# Shaping a nanobody against a Herpetosiphon DUF1579 protein

The target is a DUF1579 domain-containing protein from Herpetosiphon. Its site combines strands rich in aromatic residues with neighbouring loops that offer both nonpolar surface and hydrogen-bond partners.

Target sequence: MDAQTHSPDSLLTDLIGQWHGIARTWFDPATVVDESPIQGTFRQIGESRFVLYEYDGTFEGNPLHGAAIYGYNQWTQRFEGVWVDSFHMTTNIMVSTGIPGDSQLNVQGTYLVEGSLPWGWRTTIVVEHADRLTLTCYNRAPDGPETRAIEIQYHRV

Starting nanobody: EVQLVESGGGVVQPGGSLRLSCAASGFKLRTHNVYWYRQAAGIERELIASILFFDVTDYVKSVKGRFTISRDNSENTMYLQMNSLRAEDTGLYYCATTPVFRADLRDFAHWGQGTLVTVSS

A model of the two together, with the target as the first chain:
Amino acid sequence: MDAQTHSPDSLLTDLIGQWHGIARTWFDPATVVDESPIQGTFRQIGESRFVLYEYDGTFEGNPLHGAAIYGYNQWTQRFEGVWVDSFHMTTNIMVSTGIPGDSQLNVQGTYLVEGSLPWGWRTTIVVEHADRLTLTCYNRAPDGPETRAIEIQYHRV
Amino acid sequence: EVQLVESGGGVVQPGGSLRLSCAASGFKLRTHNVYWYRQAAGIERELIASILFFDVTDYVKSVKGRFTISRDNSENTMYLQMNSLRAEDTGLYYCATTPVFRADLRDFAHWGQGTLVTVSS
């Protein structure tokens, strides 16, 4: 089976495993403000079609922890995700959805920023081959362009 | 220890100018959204100016064109330049910061102690 097939189930199952990598963070388009080790696992929830992602990392030396659940909603024909993070989300749970027909996991949600309309947040996950995975988060101000905010380059353990 | 310390308040005539400063310590200002609030007597604090990351700035309508928020990340300090001051600008001015990429941050903001601005005619 080609790793780039369009089956939603194969895109999700290709994530399964243990991963170590480096997370890079930008607060402006020109500057990496943090580059830190991160480890994560993707596992199937029981015999379901849901994948649980859990990770531990640091940001400027401070620990952070998070989790996401990804799935493919056959009713709406979209990938969907739910995300929590001890640093980035605090008490919020982000619900994100994809676009019908996507050939990769690519989901978007929003988050609140004091003094502003909601901002956009988009997560993509690409398995480049069996032992390499890139997770990228993009940020969008309400009337601005989308810019890369976080990129994690993972290798399989 | 995280601290924000405002300065530059005082008494000024209508039409005058003041420059407020807010010095940050214990964290890097460049990783934070920055805000100025004001509070008139008997009223809740009002957000009046912000710089969000990627230098997205915003102002409440009553100060737009008269006030300018800025920051100097090398000095770890933010500023509010206030021109064409009016009596209704009288109040206690606070700086505040929240880390970028954090949702629902009201309980997690860092606040200064405030600096008083009096516009008297």
């Amino acid at each position: 089976m080609d790793a780039q097939t369009h089956s939603p189930d194969s895109l999700l199952t290709d994530l399964i495993g243990q991963w170590h990598g480096i997370a890079r963070t930008w607060f402006d388009p020109a500057t990496v403000v943090d580059e830190s080790p991160i480890q994560g696992t993707f596992r199937q929830i029981g015999e379901s079609r849901f994948v649980l992602y859990e990770y531990d990392g640091t940001f400027e030396g401070n620990p952070l922890h998070g989790a996401a659940i990804y799935g493919y909603n056959q009713w709406t024909q979209r990938f969907e995700g739910v995300w929590v993070d001890s640093f980035h989300m605090t008490t919020n749970i982000m619900v994100s959805t994809g676009i019908p027909g996507d050939s990769q996991l690519n989901v978007q949600g929003t988050y609140l920023v004091e003094g502003s309309l909601p901002w956009g947040w988009r997560t993509t996950i690409v398995v480049e081959h069996a032992d390499r995975l890139t997770l990228t988060c993009y940020n969008r101000a309400p009337d601005g362009p989308e810019t890369r905010a976080i990129e994690i380059q993972y290798h399989r353990v | 220890e995280v601290q924000l310390v405002e300065s530059g308040g005082g008494v000024v005539q209508p039409g005058g100018s003041l420059r407020l400063s807010c010095a940050a310590s214990g964290f890097k200002l460049r990783t934070h959204n920055v805000y100025w609030y004001r509070q008139a007597a008997g009223i809740e604090r009002e957000l009046i100016a912000s710089i969000l990351f990627f230098d997205v700035t915003d102002y409440v309508k009553s100060v737009k064109g008269r006030f300018t928020i800025s920051r100097d990340n090398s000095e770890n300090t933010m500023y509010l330049q206030m021109n064409s001051l009016r009596a209704e600008d009288t109040g206690l001015y606070y700086c505040a910061t929240t880390p970028v990429f954090r949702a629902d941050l009201r309980d997690f903001a860092h606040w200064g102690q405030g600096t008083l601005v009096t516009v008297s005619s």

Numbering is sequential along each chain and follows no antibody scheme. All structures and binding effects here are computed, and only experiments could confirm them.

Each variant makes two mutations in the incumbent, the best binder so far, so neither mutation can take sole credit or blame. CDR1, CDR2 and CDR3 are the nanobody's binding loops.

## The surface around target Phe27 and Glu114

What happens on changing phenylalanine 101 to valine and arginine 102 to tyrosine in CDR3? Binder Phe101 nestles among target Phe27, His88, Trp121 and Ala149, while Arg102 lies against target Phe87 and His88 and hydrogen-bonds to the Phe87 backbone.

Prediction: The variant scores below the incumbent and cannot be placed reliably. Valine may be too small to replace the ring.

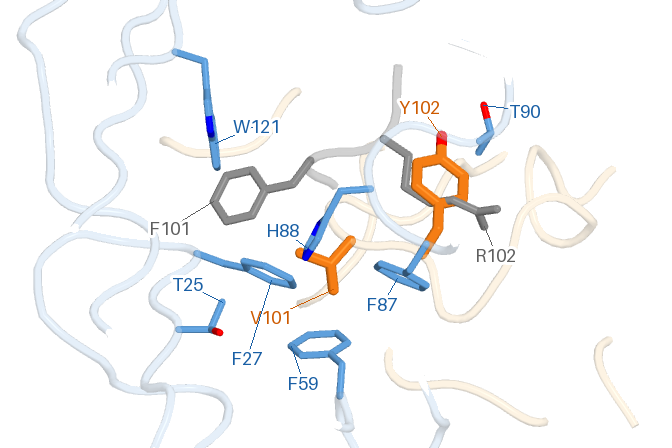
Phenylalanine 101 to valine and arginine 102 to tyrosine are overlaid on the earlier pose, with old side chains gray, new ones orange and target residues, including Phe27, His88 and Trp121, blue. The close-ups each come from a single predicted structure, whose polar contacts are dashed; the discussion ignores those that don't recur across predictions.

What about tyrosine 35 to leucine in CDR1 and leucine 52 to asparagine in CDR2? The tyrosine touches target Glu114 and hydrogen-bonds to its backbone; the original leucine meets target Val113 and Trp119.

Prediction: Predicted binding is weaker, with no dependable pose. Losing a hydroxyl and making a nonpolar contact polar could both contribute.

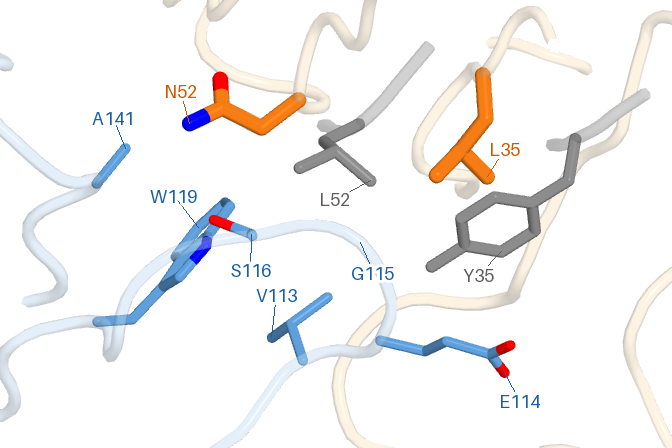
Tyrosine 35 to leucine and leucine 52 to asparagine appear beside target Val113, Glu114 and Trp119.

How do threonine 31 to isoleucine in CDR1 and phenylalanine 101 to leucine fare? Both original residues touch target Phe27, the phenylalanine within its aromatic pocket.

Prediction: The pair is expected to reduce affinity. The geometry is uncertain, but a nonpolar side chain without a ring may not satisfy the pocket.

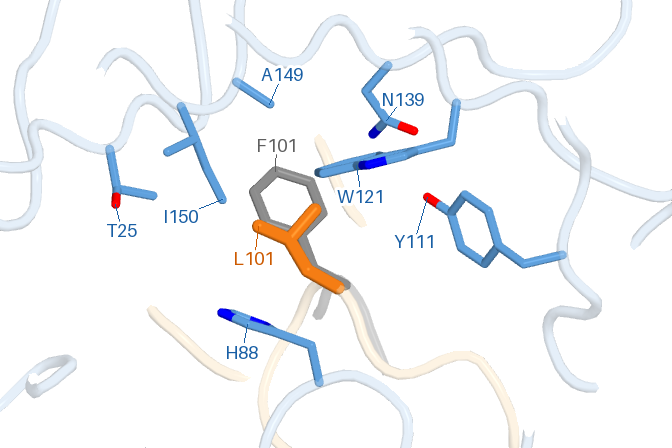
Phenylalanine 101 to leucine is shown among target His88, Tyr111 and Trp121.

What follows from arginine 30 to serine in CDR1 and arginine 102 to phenylalanine? The first arginine grazes target Phe27, Val33 and Glu60; the second meets target Phe87 and His88.

Prediction: These mutations are predicted to impair binding. No clear pose emerges, though phenylalanine cannot reproduce arginine's side-chain hydrogen bond.

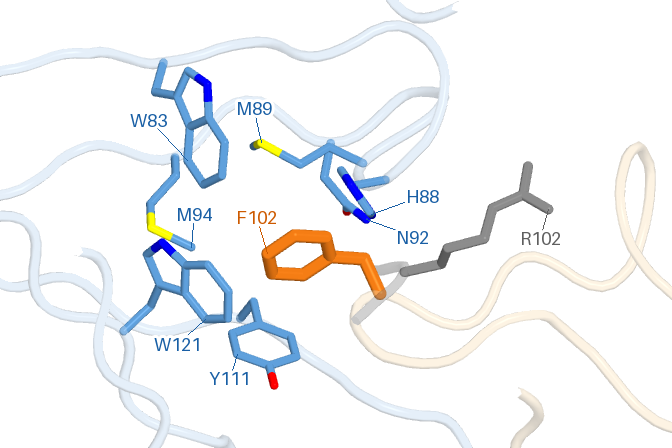
Arginine 102 to phenylalanine appears near target Trp83, His88 and Met89.

What if we change phenylalanine 54 to glycine in CDR2 and alanine 103 to isoleucine in CDR3? The ring covers target Phe27, Asp28, Pro29 and Thr147; the alanine brushes target Thr90 and Leu112.

Prediction: Modelled binding weakens, and the placement is unresolved. Glycine may surrender useful packing, or isoleucine may crowd the interface.

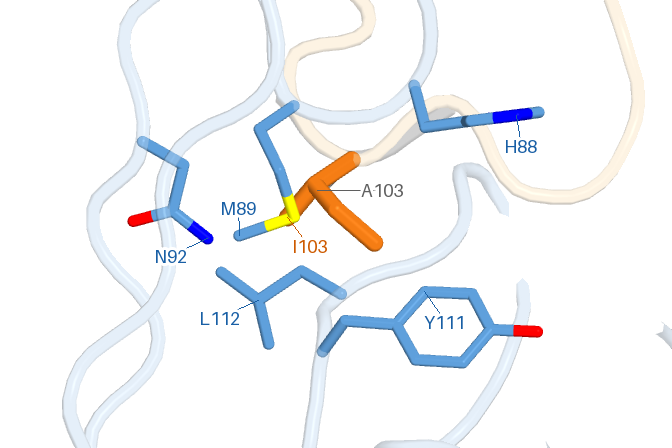
Alanine 103 to isoleucine is drawn with target Met89, Tyr111 and Leu112.

How does CDR3 respond to valine 100 to methionine and phenylalanine 101 to tryptophan? Both originals contact target Phe27, and the phenylalanine also reaches His88, Trp121 and Ala149.

Prediction: The pair is predicted to be tolerated, scoring about level, and the incumbent stays. Methionine keeps the Phe27 contact, while tryptophan meets target Phe27, His88, Tyr111 and Trp121, suggesting that the pocket accepts another aromatic residue.

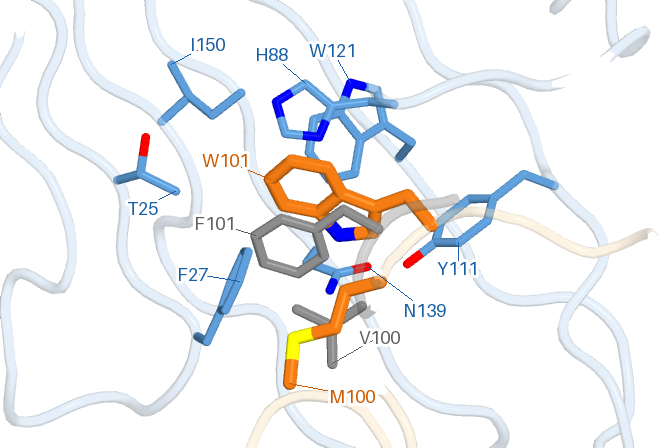
Valine 100 to methionine and phenylalanine 101 to tryptophan appear by target Phe27, Tyr111 and Trp121.

What comes of tyrosine 35 to phenylalanine with arginine 106 to histidine in CDR3? The tyrosine hydrogen-bonds to the backbone of target Glu114, whose side chain forms a salt bridge with the arginine.

Prediction: Expected affinity falls, and no trustworthy pose results. Weakened polar attachment to Glu114 is a plausible cause.

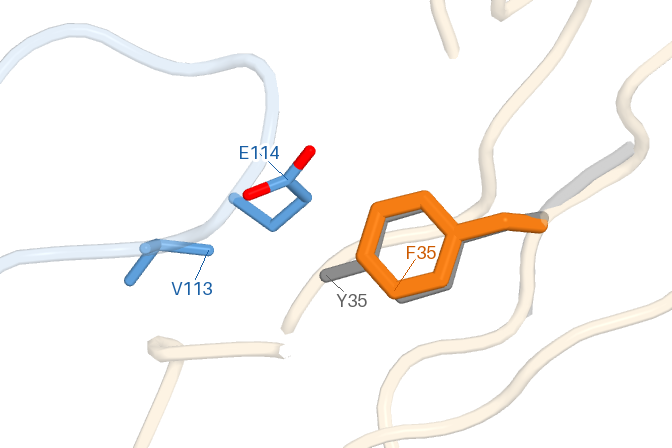
Tyrosine 35 to phenylalanine is shown beside target Val113 and Glu114.

## CDR3 and the target's His88 loop

What about aspartate 58 to asparagine in CDR2 with arginine 102 to glycine? The aspartate skims target Gly115; the arginine rests on target Phe87 and His88.

Prediction: The pair is predicted to improve binding and becomes the incumbent. Binder Gly102 uses its backbone to hydrogen-bond with target Thr90 and the His88 backbone. Binder Pro99 and Val100 gain packing against target Phe87, although binder Phe53 leaves target Trp119 and Asn139. Removing the long side chain may let the backbones approach.

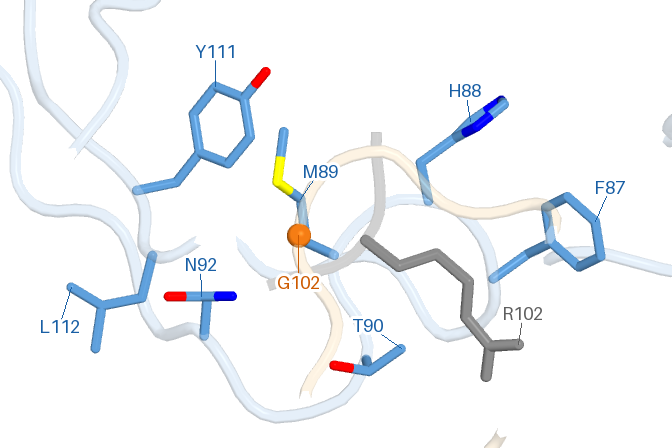
Arginine 102 to glycine appears with target Phe87, His88 and Thr90.

How do proline 99 to arginine and valine 100 to glycine fare? Both original CDR3 residues lean on target Phe87, and the valine also meets His88 and Thr90.

Prediction: Predicted binding is far stronger, and both mutations carry forward. Binder Arg99 keeps the Phe87 contact and hydrogen-bonds to target Asn62, while Gly100 makes little contact. Arginine's reach and a more flexible loop may work together.

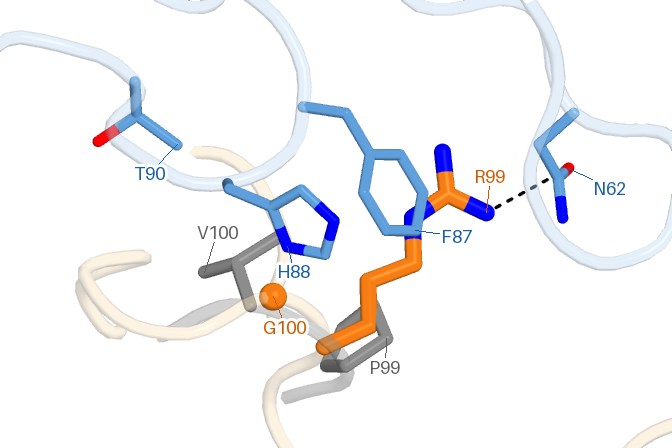
Proline 99 to arginine and valine 100 to glycine are drawn near target Asn62, Phe87 and His88.

What happens with leucine 52 to histidine and glycine 102 to tyrosine? The leucine contacts target Val113 and Trp119; the glycine backbone now hydrogen-bonds to target His88 and Asn92.

Prediction: This variant scores below the incumbent. Histidine keeps leucine's partners, and tyrosine retains the His88 bond while packing against target Met89, Asn92 and Leu112. The lost Asn92 hydrogen bond or histidine's polarity may outweigh that packing.

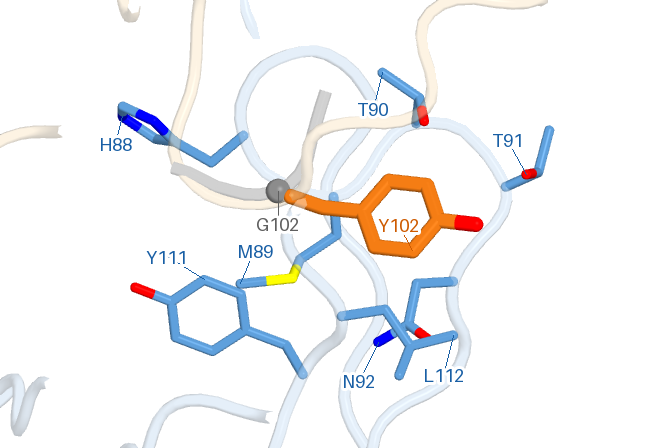
Glycine 102 to tyrosine is shown among target Met89, Asn92 and Leu112.

And phenylalanine 53 to leucine in CDR2 with glycine 102 to arginine? The ring touches target Phe27, while the glycine bonds to target His88 and Asn92.

Prediction: The combination is predicted to be damaging. Leucine still meets Phe27; arginine bonds to His88 and Thr90 and lies against target Met89, Asn92 and Tyr111. Binder Thr31 loses target Phe59 and Glu60, hinting at a costly shift elsewhere.

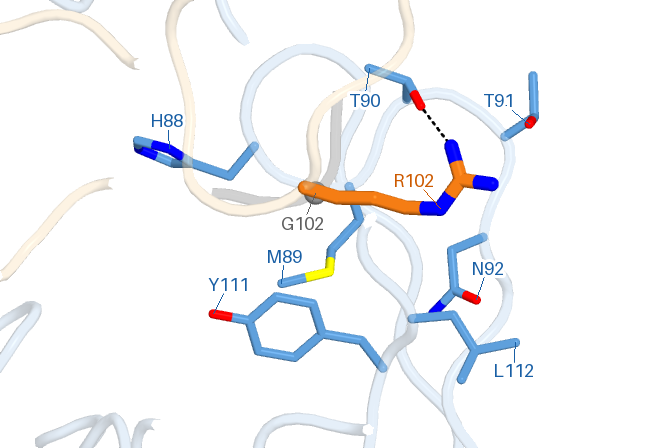
Glycine 102 to arginine appears beside target Met89, Thr90 and Tyr111.

## The CDR2 flank and the CDR3 tip

What do phenylalanine 54 to leucine and threonine 57 to isoleucine do in CDR2? The phenylalanine contacts target Phe27, Asp28, Pro29, Asn139 and Thr147, with a backbone hydrogen bond to Phe27. The threonine has no lasting target partner.

Prediction: They are expected to enhance affinity, giving a new incumbent. Leucine packs only against Asp28, and isoleucine stays off the target. Binder Tyr37 and Leu47 gain packing with target Glu114, and binder Asn58 with target Ser116, while binder Thr31 loses contacts. The nanobody may settle toward the Glu114 loop, though contacts alone do not explain the gain.

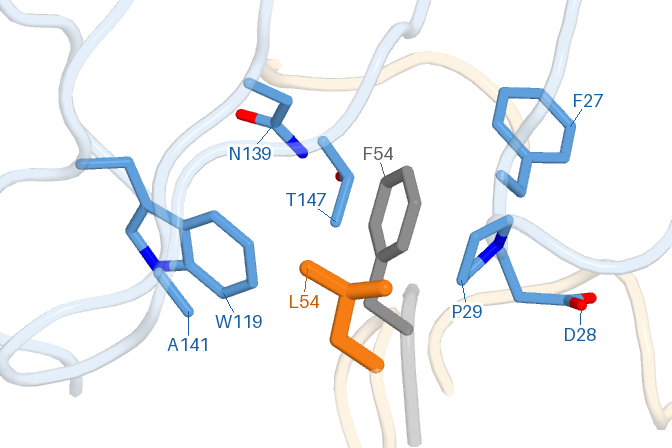
Phenylalanine 54 to leucine is drawn with target Phe27, Asp28 and Pro29.

What follows from asparagine 58 to serine and glycine 102 to aspartate? The asparagine meets target Ser116; the glycine backbone bonds to target His88, Thr90 and Asn92.

Prediction: Computed binding is weaker. Aspartate hydrogen-bonds to those same partners, but serine loses Ser116 and framework packing on target Glu114 disappears. Those losses, or partly burying a charge, could be responsible.

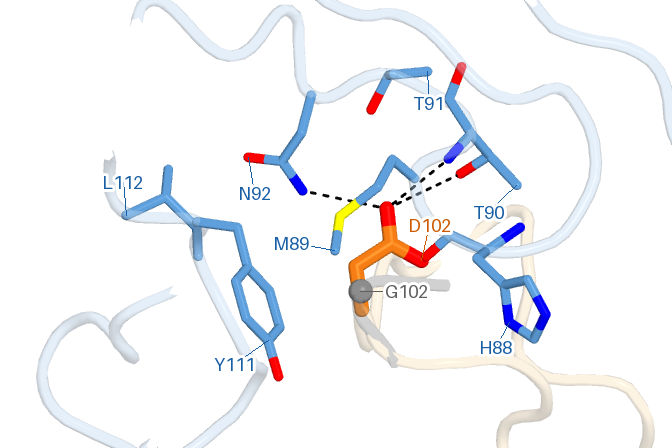
Glycine 102 to aspartate appears among target His88, Thr90 and Asn92.

How about leucine 54 to glycine and glycine 102 to glutamine? The leucine touches target Asp28, and the original glycine bonds to the target's His88 loop.

Prediction: The pair is predicted to impair binding. Binder Gly54 forms a backbone bond with target Phe27, and Gln102 bonds to the target His88 and Leu112 backbones. Losing the bonds to target Thr90 and Asn92 may cost more than is gained.

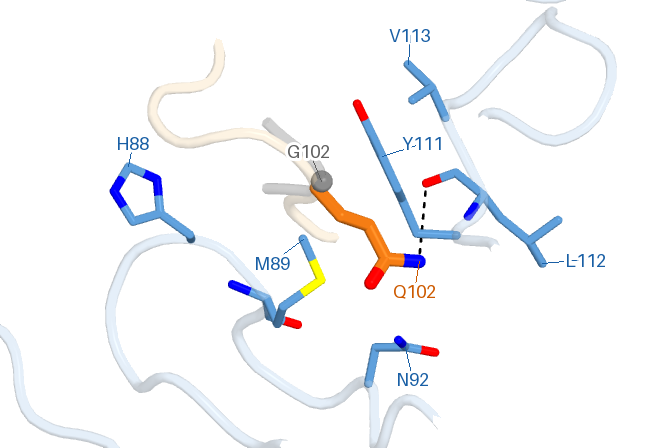
Glycine 102 to glutamine is shown near target His88, Tyr111 and Leu112.

What results from leucine 54 to isoleucine and phenylalanine 101 to isoleucine? The leucine meets target Asp28; the ring sits among target residues including Phe27, His88, Tyr111, Trp121 and Ile150.

Prediction: Expected affinity drops sharply, and the model finds no convincing pose. As with valine and leucine at 101, the missing ring is a likely contributor.

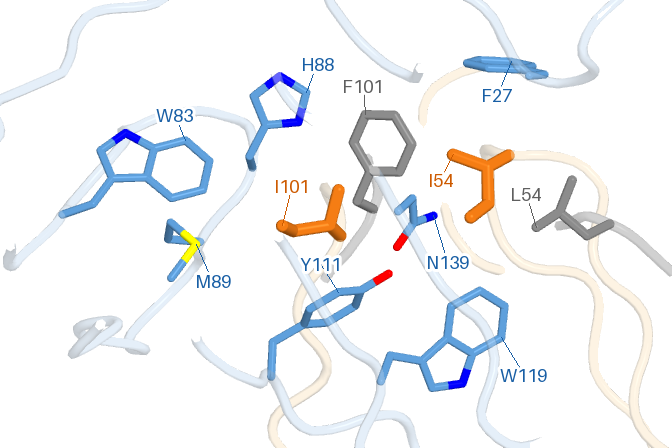
Leucine 54 to isoleucine and phenylalanine 101 to isoleucine appear with target Phe27, His88 and Trp119.

What if CDR3 takes glycine 102 to phenylalanine and leucine 105 to valine? The glycine bonds to target His88, Thr90 and Asn92; the leucine scarcely reaches target Glu114.

Prediction: The incumbent scores above this variant. The new ring reaches target Trp83, Met94, Tyr111 and Trp121, while valine remains peripheral. The Thr90 and Asn92 bonds vanish and binder Phe101 loses Tyr111, suggesting that the adjacent rings compete.

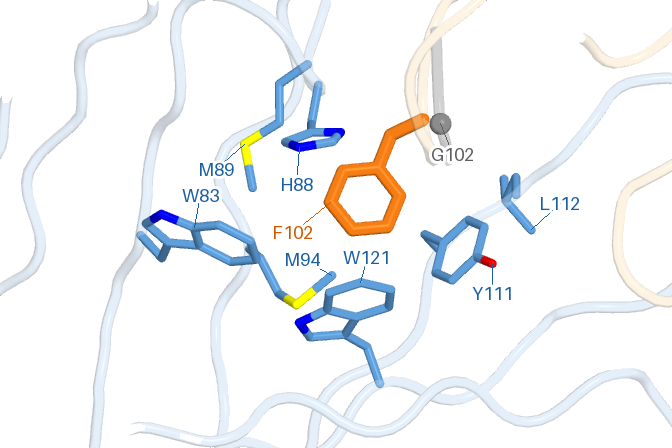
Glycine 102 to phenylalanine is drawn among target Trp83, Met94 and Tyr111.

How do leucine 52 to tyrosine and arginine 106 to serine fare? The leucine rests on target Val113 and Trp119; the arginine by now only brushes target Thr91.

Prediction: Predicted binding is essentially unchanged, so the incumbent stays. Tyrosine keeps leucine's partners and hydrogen-bonds to the target Glu114 and Gly115 backbones, while serine makes no persistent contact. Lost framework packing on Glu114 may offset the new bonds.

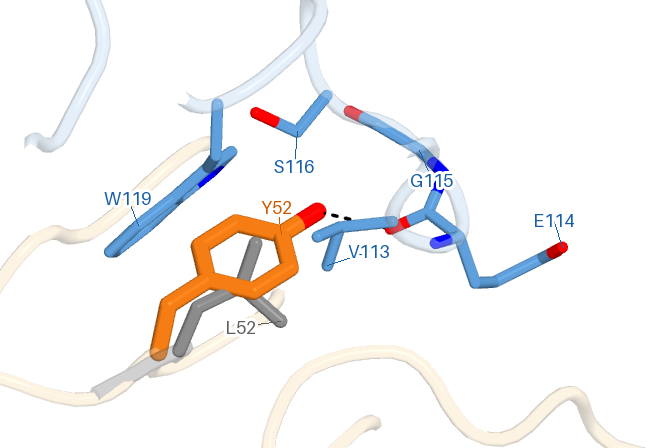
Leucine 52 to tyrosine appears beside target Glu114, Gly115 and Trp119.

What about phenylalanine 53 to isoleucine with glycine 102 to leucine? The ring contacts target Phe27, and the glycine bonds to target His88, Thr90 and Asn92.

Prediction: The pair is predicted to be severely damaging. Isoleucine meets target Phe27 and Trp119, but leucine keeps none of glycine's hydrogen bonds, and binder Phe101 loses its backbone bond to His88. Disrupted backbone pairing probably contributes.

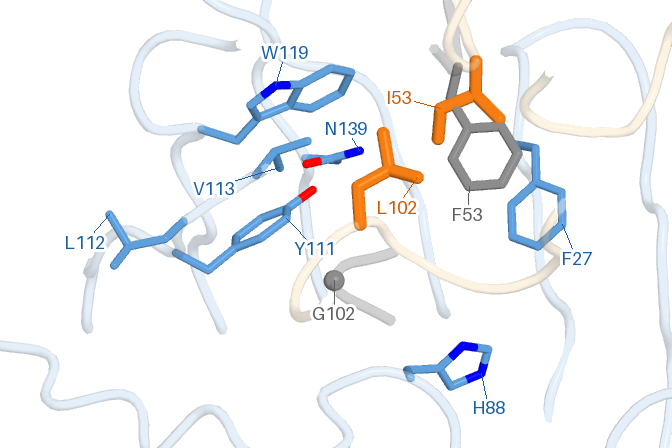
Phenylalanine 53 to isoleucine and glycine 102 to leucine are shown with target Phe27, His88 and Trp119.

## The interface as a whole

The best design scores far above the start. It carries phenylalanine 54 to leucine, threonine 57 to isoleucine, aspartate 58 to asparagine, proline 99 to arginine, valine 100 to glycine and arginine 102 to glycine.

Final sequence: EVQLVESGGGVVQPGGSLRLSCAASGFKLRTHNVYWYRQAAGIERELIASILFLDVINYVKSVKGRFTISRDNSENTMYLQMNSLRAEDTGLYYCATTRGFGADLRDFAHWGQGTLVTVSS

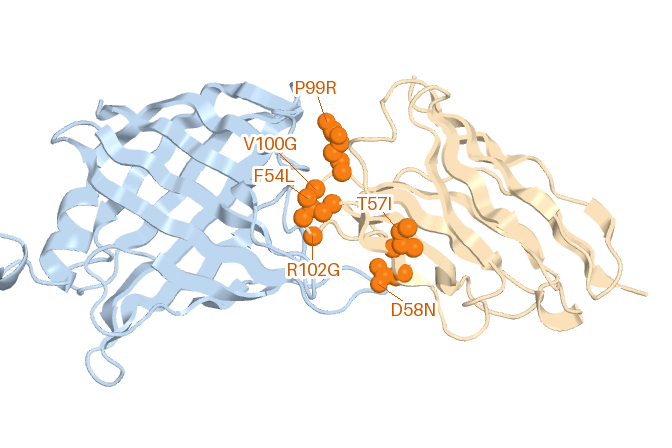
The final complex shows the target in pale blue and the binder in pale orange, with side chains that differ from the start as orange spheres.

The predictions favor a CDR3 with an aromatic residue at 101, filling the pocket lined by target Phe27, His88, Tyr111 and Trp121, and glycine at 102, bonding through its backbone to target His88, Thr90 and Asn92. They also favor Gly100 together with Arg99, which in the final model lies against target Phe27, Phe59 and Phe87 and forms a salt bridge with Glu60. Binder Asp104 and Phe108 add support around target Thr90.

On the flank, the favored design places nonpolar Leu52 and Val56 against target Trp119, Phe53 against target Phe27 and Leu54 against target Asp28. Framework Tyr37 and Leu47 hold target Glu114.

With the caution that every mutation is tested in a pair, the predictions argue against aliphatic residues at 101, glycine at 54, stripping polar partners from target Glu114, and restoring a side chain at 102, even one that adds contacts.